Side-chain substitutions in a minibinder for a dienelactone hydrolase family protein

The target is a dienelactone hydrolase family protein from Actinomycetes.

Target sequence: MATVTTRTVQYHADGLTMAGHLALPAGDDRRPAVLLGPEGPGLSDVERRRAEALAELGYVTLAFDLHGGQYLADPEAMLARCMPLLDDPIRMRDIGYAALDVLRAEPRTDPGRIAAIGYGTGGAIALELGRAGVDLRAIATSMD

Starting binder: IEFNLKWKNEKEKEEEKEKFKKEFKEAYDSEDEEGFGDYLDEEDYEWILEAIEEFINANTLEEINVTIIIFPKK

Backbone model:
Amino acid sequence: MATVTTRTVQYHADGLTMAGHLALPAGDDRRPAVLLGPEGPGLSDVERRRAEALAELGYVTLAFDLHGGQYLADPEAMLARCMPLLDDPIRMRDIGYAALDVLRAEPRTDPGRIAAIGYGTGGAIALELGRAGVDLRAIATSMD
Amino acid sequence: IEFNLKWKNEKEKEEEKEKFKKEFKEAYDSEDEEGFGDYLDEEDYEWILEAIEEFINANTLEEINVTIIIFPKK
């Protein structure tokens, strides 16, 4: 019987205290891992369920946070936060690096088998990690 | 590599996912510049494909354009 465990992980990035969602697969062995980037409004239950689904398949998954524990449902607030990020590779890398460090610190993560996946702003951050040359095996993004 | 998947219902979604899987395998096996078989061994191919398929599967919209970048093992 496979039992996924989840927890909120706090970490600092871009001057904020981020609250990511870590989903661990059943067992106690090292597994491939996924860094999951949210859409522009930020981390929601949709992203949390996506991370849990990946963990059910056997992957350590961290759905990272963009907005210091907030979900920005107001389109104006979301754009005011995200537009400057998308123009600032350094800030995007800072957000991505911090999240990746959390995932790498997890003992269940196989550090040689990490992929980054994301939609929208989270996808842009994943791509920026690729441009920075971090050790990822794959990036998959959708920028619609 | 870019893939476009579009569906009107769950049956078409499954058909598009199978098409993606076939196209991804073709890119893996390809001998031209777009091929990435030298980057991933069979084990890495399998877990990466499964993770991307779940990313596509979790999409709630009726269309997804997926950009995939594969890196060699360090």
């Amino acid at each position: 019987m496979a039992t996924v465990t989840t927890r909120t992980v706090q970490y600092h990035a871009d001057g904020l205290t981020m609250a990511g969602h870590l989903a661990l697969p059943a067992g106690d062995d090292r597994r491939p891992a996924v860094l999951l980037g949210p859409e522009g409004p930020g981390l929601s239950d949709v992203e949390r369920r996506r991370a849990e689904a990946l963990a059910e398949l056997g992957y350590v998954t961290l759905a990272f946070d963009l907005h210091g524990g907030q979900y920005l449902a107001d389109p104006e607030a979301m754009l005011a936060r995200c537009m400057p990020l998308l123009d600032d590779p350094i800030r995007m890398r800072d957000i991505g690096y911090a999240a990746l460090d959390v995932l790498r610190a997890e003992p269940r993560t196989d550090p040689g088998r990490i992929a980054a996946i994301g939609y929208g702003t989270g996808g842009a951050i994943a791509l920026e990690l690729g441009r920075a040359g971090v050790d990822l095996r794959a990036i998959a993004t959708s920028m619609d | 590599i870019e893939f476009n998947l579009k569906w009107k219902n769950e049956k078409e979604k499954e058909e598009e996912k199978e098409k993606f899987k076939k196209e991804f395998k073709e890119a893996y096996d390809s001998e031209d510049e777009e091929g990435f078989g030298d980057y991933l061994d069979e084990e890495d191919y399998e877990w990466i494909l499964e993770a991307i398929e779940e990313f596509i599967n979790a999409n709630t919209l009726e269309e997804i354009n997926v950009t995939i970048i594969i890196f060699p093992k360090k």

All structures here, and all judgments of whether binding rises, falls or holds, are computed rather than measured.

The first candidate combines A58D, I64F and V66N and is predicted to bind far more loosely than the starting design. Originally, binder Ala58 rests against target Arg50 and Ile64 against target Ser142, while Val66 grazes target Ala140 and Thr141. The variant cannot be placed reliably, so the damage cannot be traced to any one substitution.

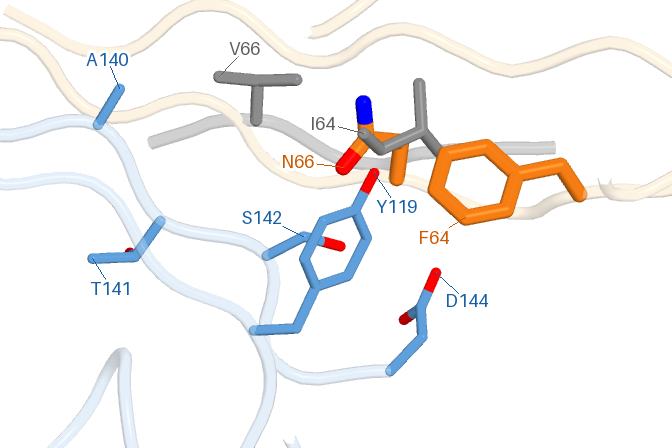
I64F and V66N near target Tyr119, Ala140, Thr141, Ser142 and Asp144, with the variant laid onto the earlier pose, old side chains gray, new ones orange and target residues blue. Here and below, any dashes link polar atoms that lie close in one sampled model; the text follows the consensus of the predictions, so the two can differ.

According to the prediction, the variant with E43R and E50A binds worse than the start. In the binder's second helix, Glu43 forms a salt bridge with target Arg113, and arginine instead brings like charges together. Ala50 still touches target Tyr59 but loses the glutamate's hydrogen bond to it and the contact with target Leu57. Either change could be costly.

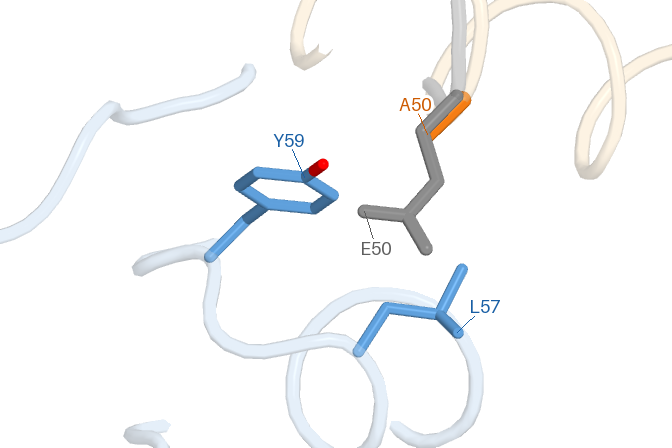
E50A with target Leu57 and Tyr59.

For E54D, I70R and K73A together, the computed call is also worse. Binder Glu54 lies along target Ala53, Leu54 and Leu57, whereas the shorter aspartate reaches only Leu57. Ala73 gives up the lysine's contact with target Arg137, and Arg70 finds no lasting partner. The pose also shifts, which obscures the individual effects.

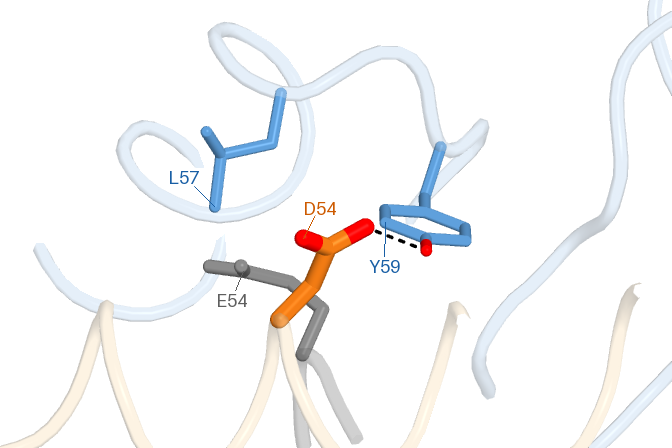
E54D with target Leu57 and Tyr59, the old binder laid onto the new pose.

With L61S, the binder is expected to hold the target about as tightly as before. Neither side chain at this loop position makes a sustained contact, which probably explains the tolerance. The starting design remains the current lead.

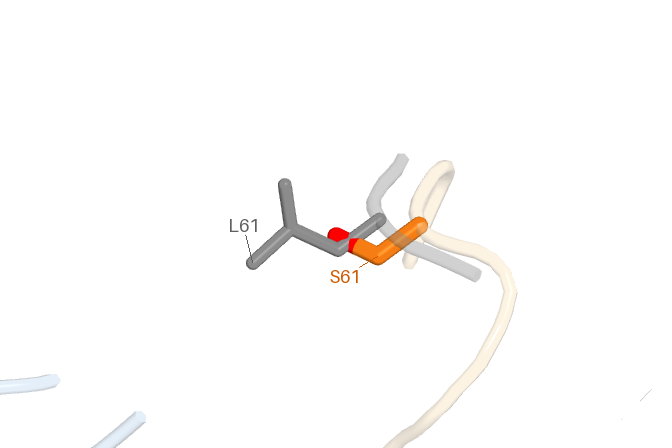
L61S, with no target residue close enough to draw.

The prediction puts the I48P, E50R and I52Y variant far below the current lead, in which binder Ile48 meets target Arg137 and Ala138, Glu50 bonds to target Tyr59, and Ile52 meets target Ala140. No dependable pose emerges. Proline could disrupt the helix, arginine reverses a charge and tyrosine may crowd the surface, but these effects cannot be separated.

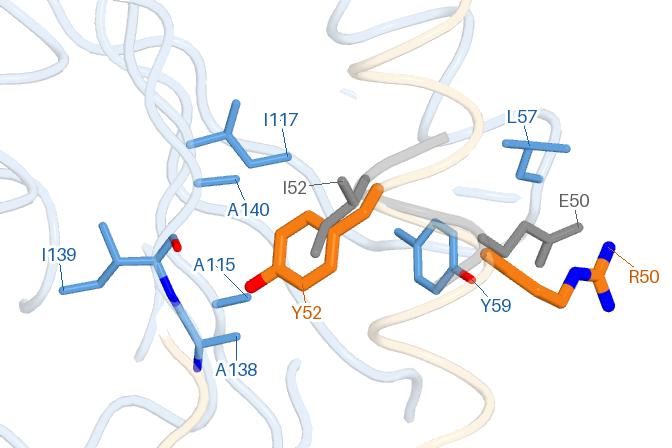
I52Y and E50R with target Leu57, Tyr59, Ala115, Ile117, Ala138, Ile139 and Ala140.

For I48N alone, the computed call is far worse, again without a trustworthy pose. Asparagine is similar in size to isoleucine but polar, and burying its amide without hydrogen-bond partners is costly. The helix therefore appears to need a nonpolar side chain against target Arg137 and Ala138.

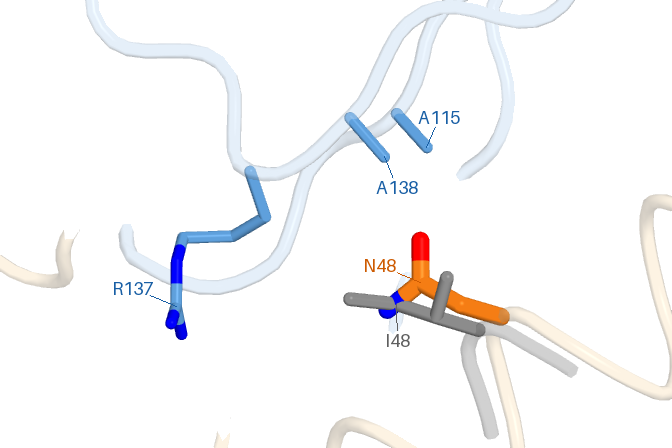
I48N with target Ala115, Arg137 and Ala138.

The candidate carrying E54I, A58D and I70W is modelled as binding more loosely than the current lead. Binder Ile54 keeps the glutamate's neighbors and adds target Arg50. Asp58 touches that arginine without forming a salt bridge, and Trp70 remains peripheral. Binder Phe55 loses target Ala140, but the contacts offer no clear explanation.

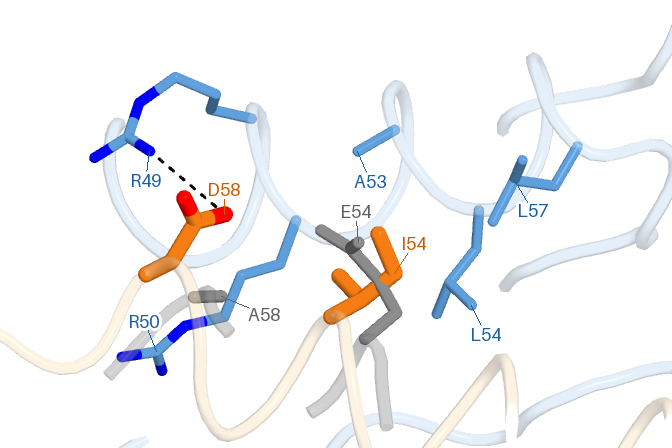
E54I and A58D with target Arg49, Arg50, Ala53, Leu54 and Leu57.

According to the prediction, the A51V and N65E variant binds far better, and it becomes the current lead. Where binder Ala51 only brushes the surface, valine settles against target Val34 and Tyr59, plausibly filling a hydrophobic gap. In the binder's second strand, Glu65 trades the asparagine's hydrogen bonds to target Ser142 and Asp144 for backbone pairing with target Met143. Binder Asn59 and Val66 also gain contacts with Ser142. Helix and strand both change, so the credit belongs to the pair.

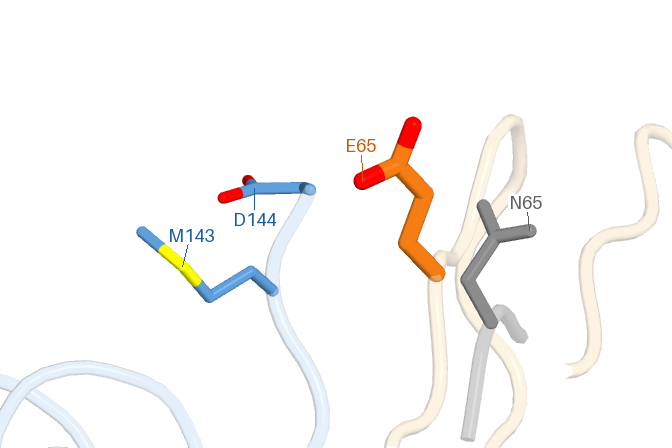
N65E with target Met143 and Asp144.

For E54R with F55Y, the computed call is no real difference, and neither is kept. Binder Tyr55 occupies much the same patch as phenylalanine, including target Ile117 and Tyr119, and adds hydrogen bonds to target Gly118 and Ser142. Arg54 keeps target Leu54 but loses Leu57. Gain and loss may cancel, or both may be small.

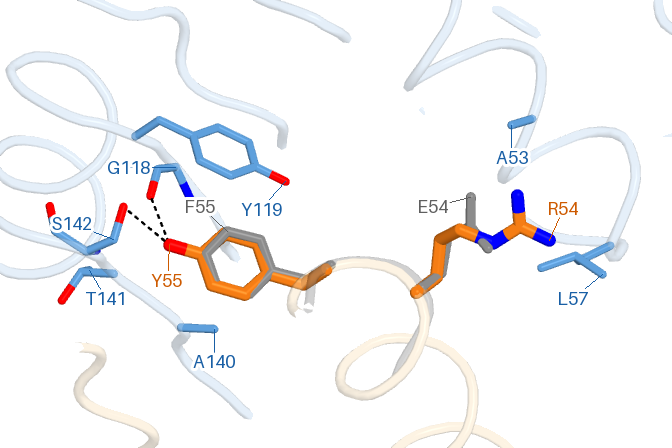
F55Y and E54R with target Ala53, Leu57, Gly118, Tyr119, Ala140, Thr141 and Ser142.

Together, E65V, I70E and K74H are predicted to loosen binding. Binder Val65 touches target Met143, but its backbone now pairs with target Thr141, and binder Val66 loses target Ser142, suggesting a displaced strand. Glu70 has no stable partner, and His74 gives up the lysine's contact with target Asp135.

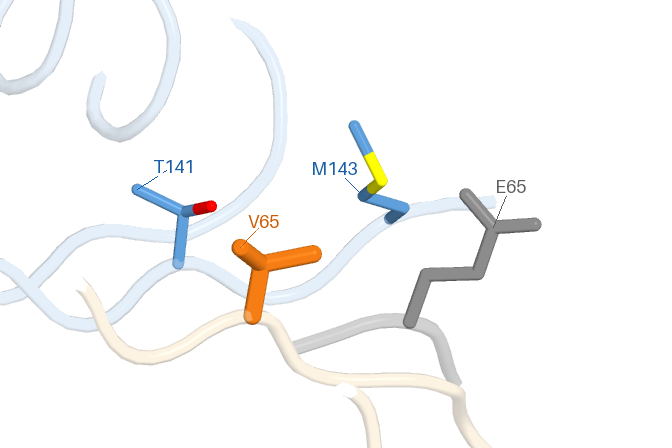
E65V with target Thr141 and Met143, the old binder laid onto the new pose.

The E50I, E65S and I69F variant is expected to bind worse than the current lead. Binder Phe69 retains backbone pairing with target Ile139 and adds nonpolar contact with it and Leu127. However, Ile50 cannot hydrogen-bond to target Tyr59, and Ser65 bonds to target Ser142 instead of pairing with Met143. These losses may outweigh the added surface.

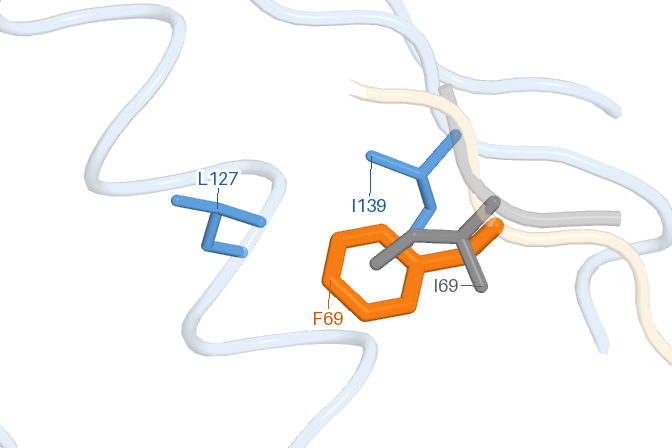
I69F with target Leu127 and Ile139.

For A58S, the computed call is better, and this candidate becomes the current lead. Binder Ala58 touches target Arg50 and bonds to it through the backbone, while serine instead forms a hydrogen bond with target Tyr119. Binder Phe55 also regains contact with target Gly118. A small hydroxyl seems to suit this spot, whereas aspartate appears here only in candidates that fare worse.

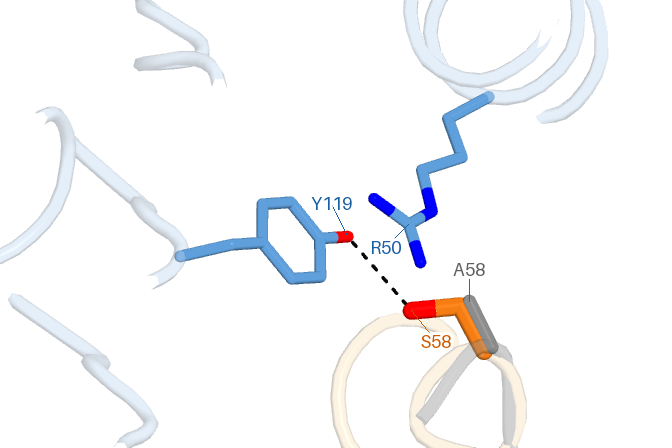
A58S with target Arg50 and Tyr119.

With E43Q, I64M and I70D, predicted binding is far looser. Binder Gln43 still hydrogen-bonds to target Arg113 but lacks the charge for a salt bridge. Met64 leaves the isoleucine's place beside target Asp144 and only skims Ala140 and Thr141, and Asp70 makes no lasting contact. Binder Glu65 switches from target Met143 to Thr141, so a weakened charge pair and a displaced strand may both contribute.

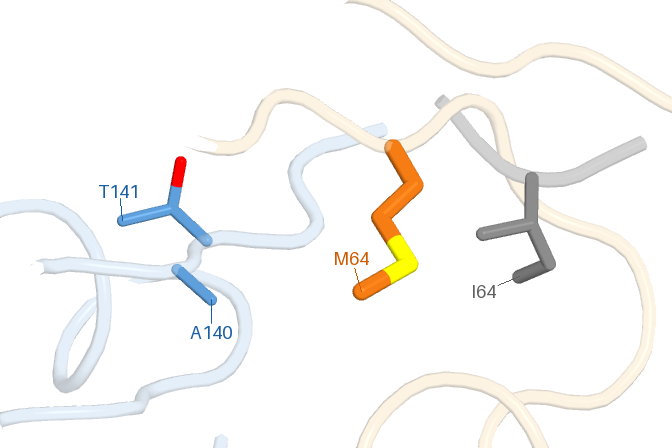
I64M with target Ala140 and Thr141, the old binder laid onto the new pose.

According to the prediction, the L61F variant binds much like the current lead, and it is not retained. Leucine only grazes target Asp144, and phenylalanine merely adds a glancing contact with target Glu39. As with serine, this loop position seems too peripheral to matter.

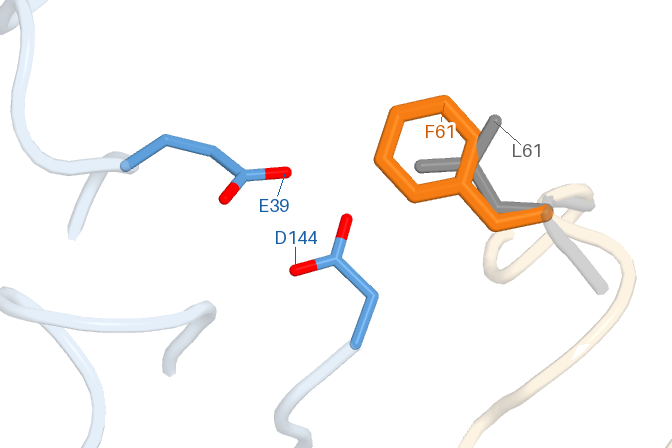
L61F with target Glu39 and Asp144.

For N59D, E65T and K74R, the computed call is far worse. Binder Asn59 lies against target Tyr119 and hydrogen-bonds to target Ser142, but aspartate does neither, perhaps because its charge is harder to bury. Thr65 bonds to Ser142 in place of pairing with target Met143, and binder Ile64 and Val66 lose their contacts. Arg74 preserves the lysine's contact with target Asp135, which points suspicion toward the other two substitutions.

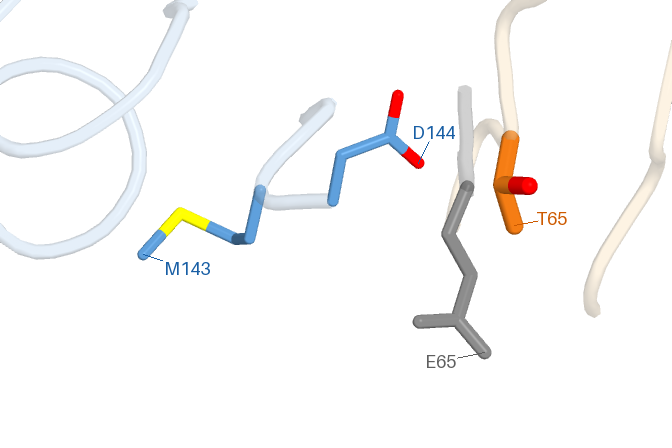
E65T with target Met143 and Asp144.

The combination of I1V, W47F and K73R is predicted to tighten binding and becomes the current lead. Binder Phe47 keeps the tryptophan's neighbors and adds target Ala33 and Val34, suggesting that the smaller ring seats more closely. Arg73 exchanges the lysine's contact with target Arg137 for a hydrogen bond to the backbone of target Gly112, despite the like charges of target Arg113 and Arg137 nearby. Position 1 stays away from the interface. None of the three is tested alone.

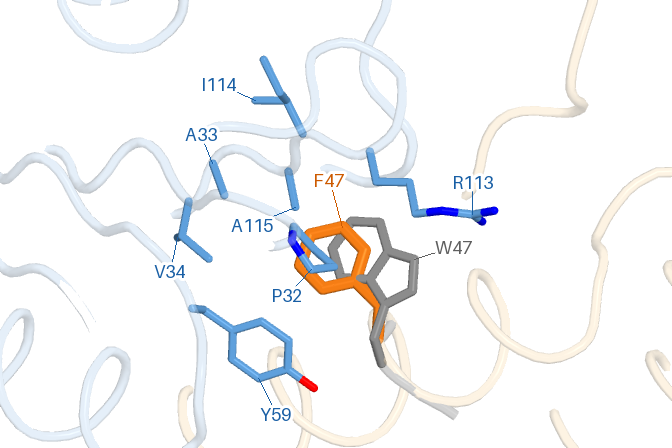
W47F with target Pro32, Ala33, Val34, Tyr59, Arg113, Ile114 and Ala115.

This candidate is the best overall and is predicted to bind far better than the start, with a confidently modelled interface. It carries I1V, W47F, A51V, A58S, N65E and K73R.

Final binder: VEFNLKWKNEKEKEEEKEKFKKEFKEAYDSEDEEGFGDYLDEEDYEFILEVIEEFINSNTLEEIEVTIIIFPRK

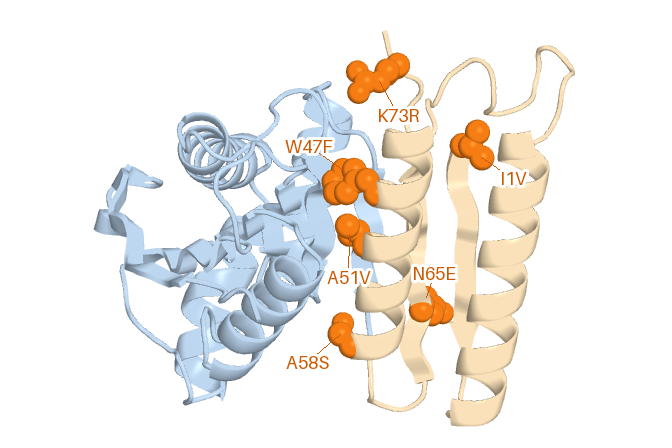
The whole final complex, with the target pale blue, the binder pale orange and side chains that differ from the start as orange spheres.

Against this target, the predictions favor a helix with a nonpolar face: Phe47 and Val51 against target Val34 and Tyr59, Ile48 against target Arg137 and Ala138, and an aromatic ring at position 55 against target Ile117 and Tyr119. They favor matched polar groups around that face, with binder Glu43, Asp41 and Asp44 near target Arg113, Glu50 bonded to target Tyr59, Ser58 to target Tyr119, and Asn59 to target Ser142. Alongside the helix, the backbone of binder Glu65, Thr67, Ile69 and Phe71 pairs with target Met143, Thr141, Ile139 and Arg137, respectively.

The clearest predicted liability is a polar residue at binder position 48. With less certainty, because these changes come in groups, the predictions disfavor removing the acid at 43 or 50, placing aspartate at 58 or 59, and disturbing the strand around 64 to 66. Position 61 appears free to vary.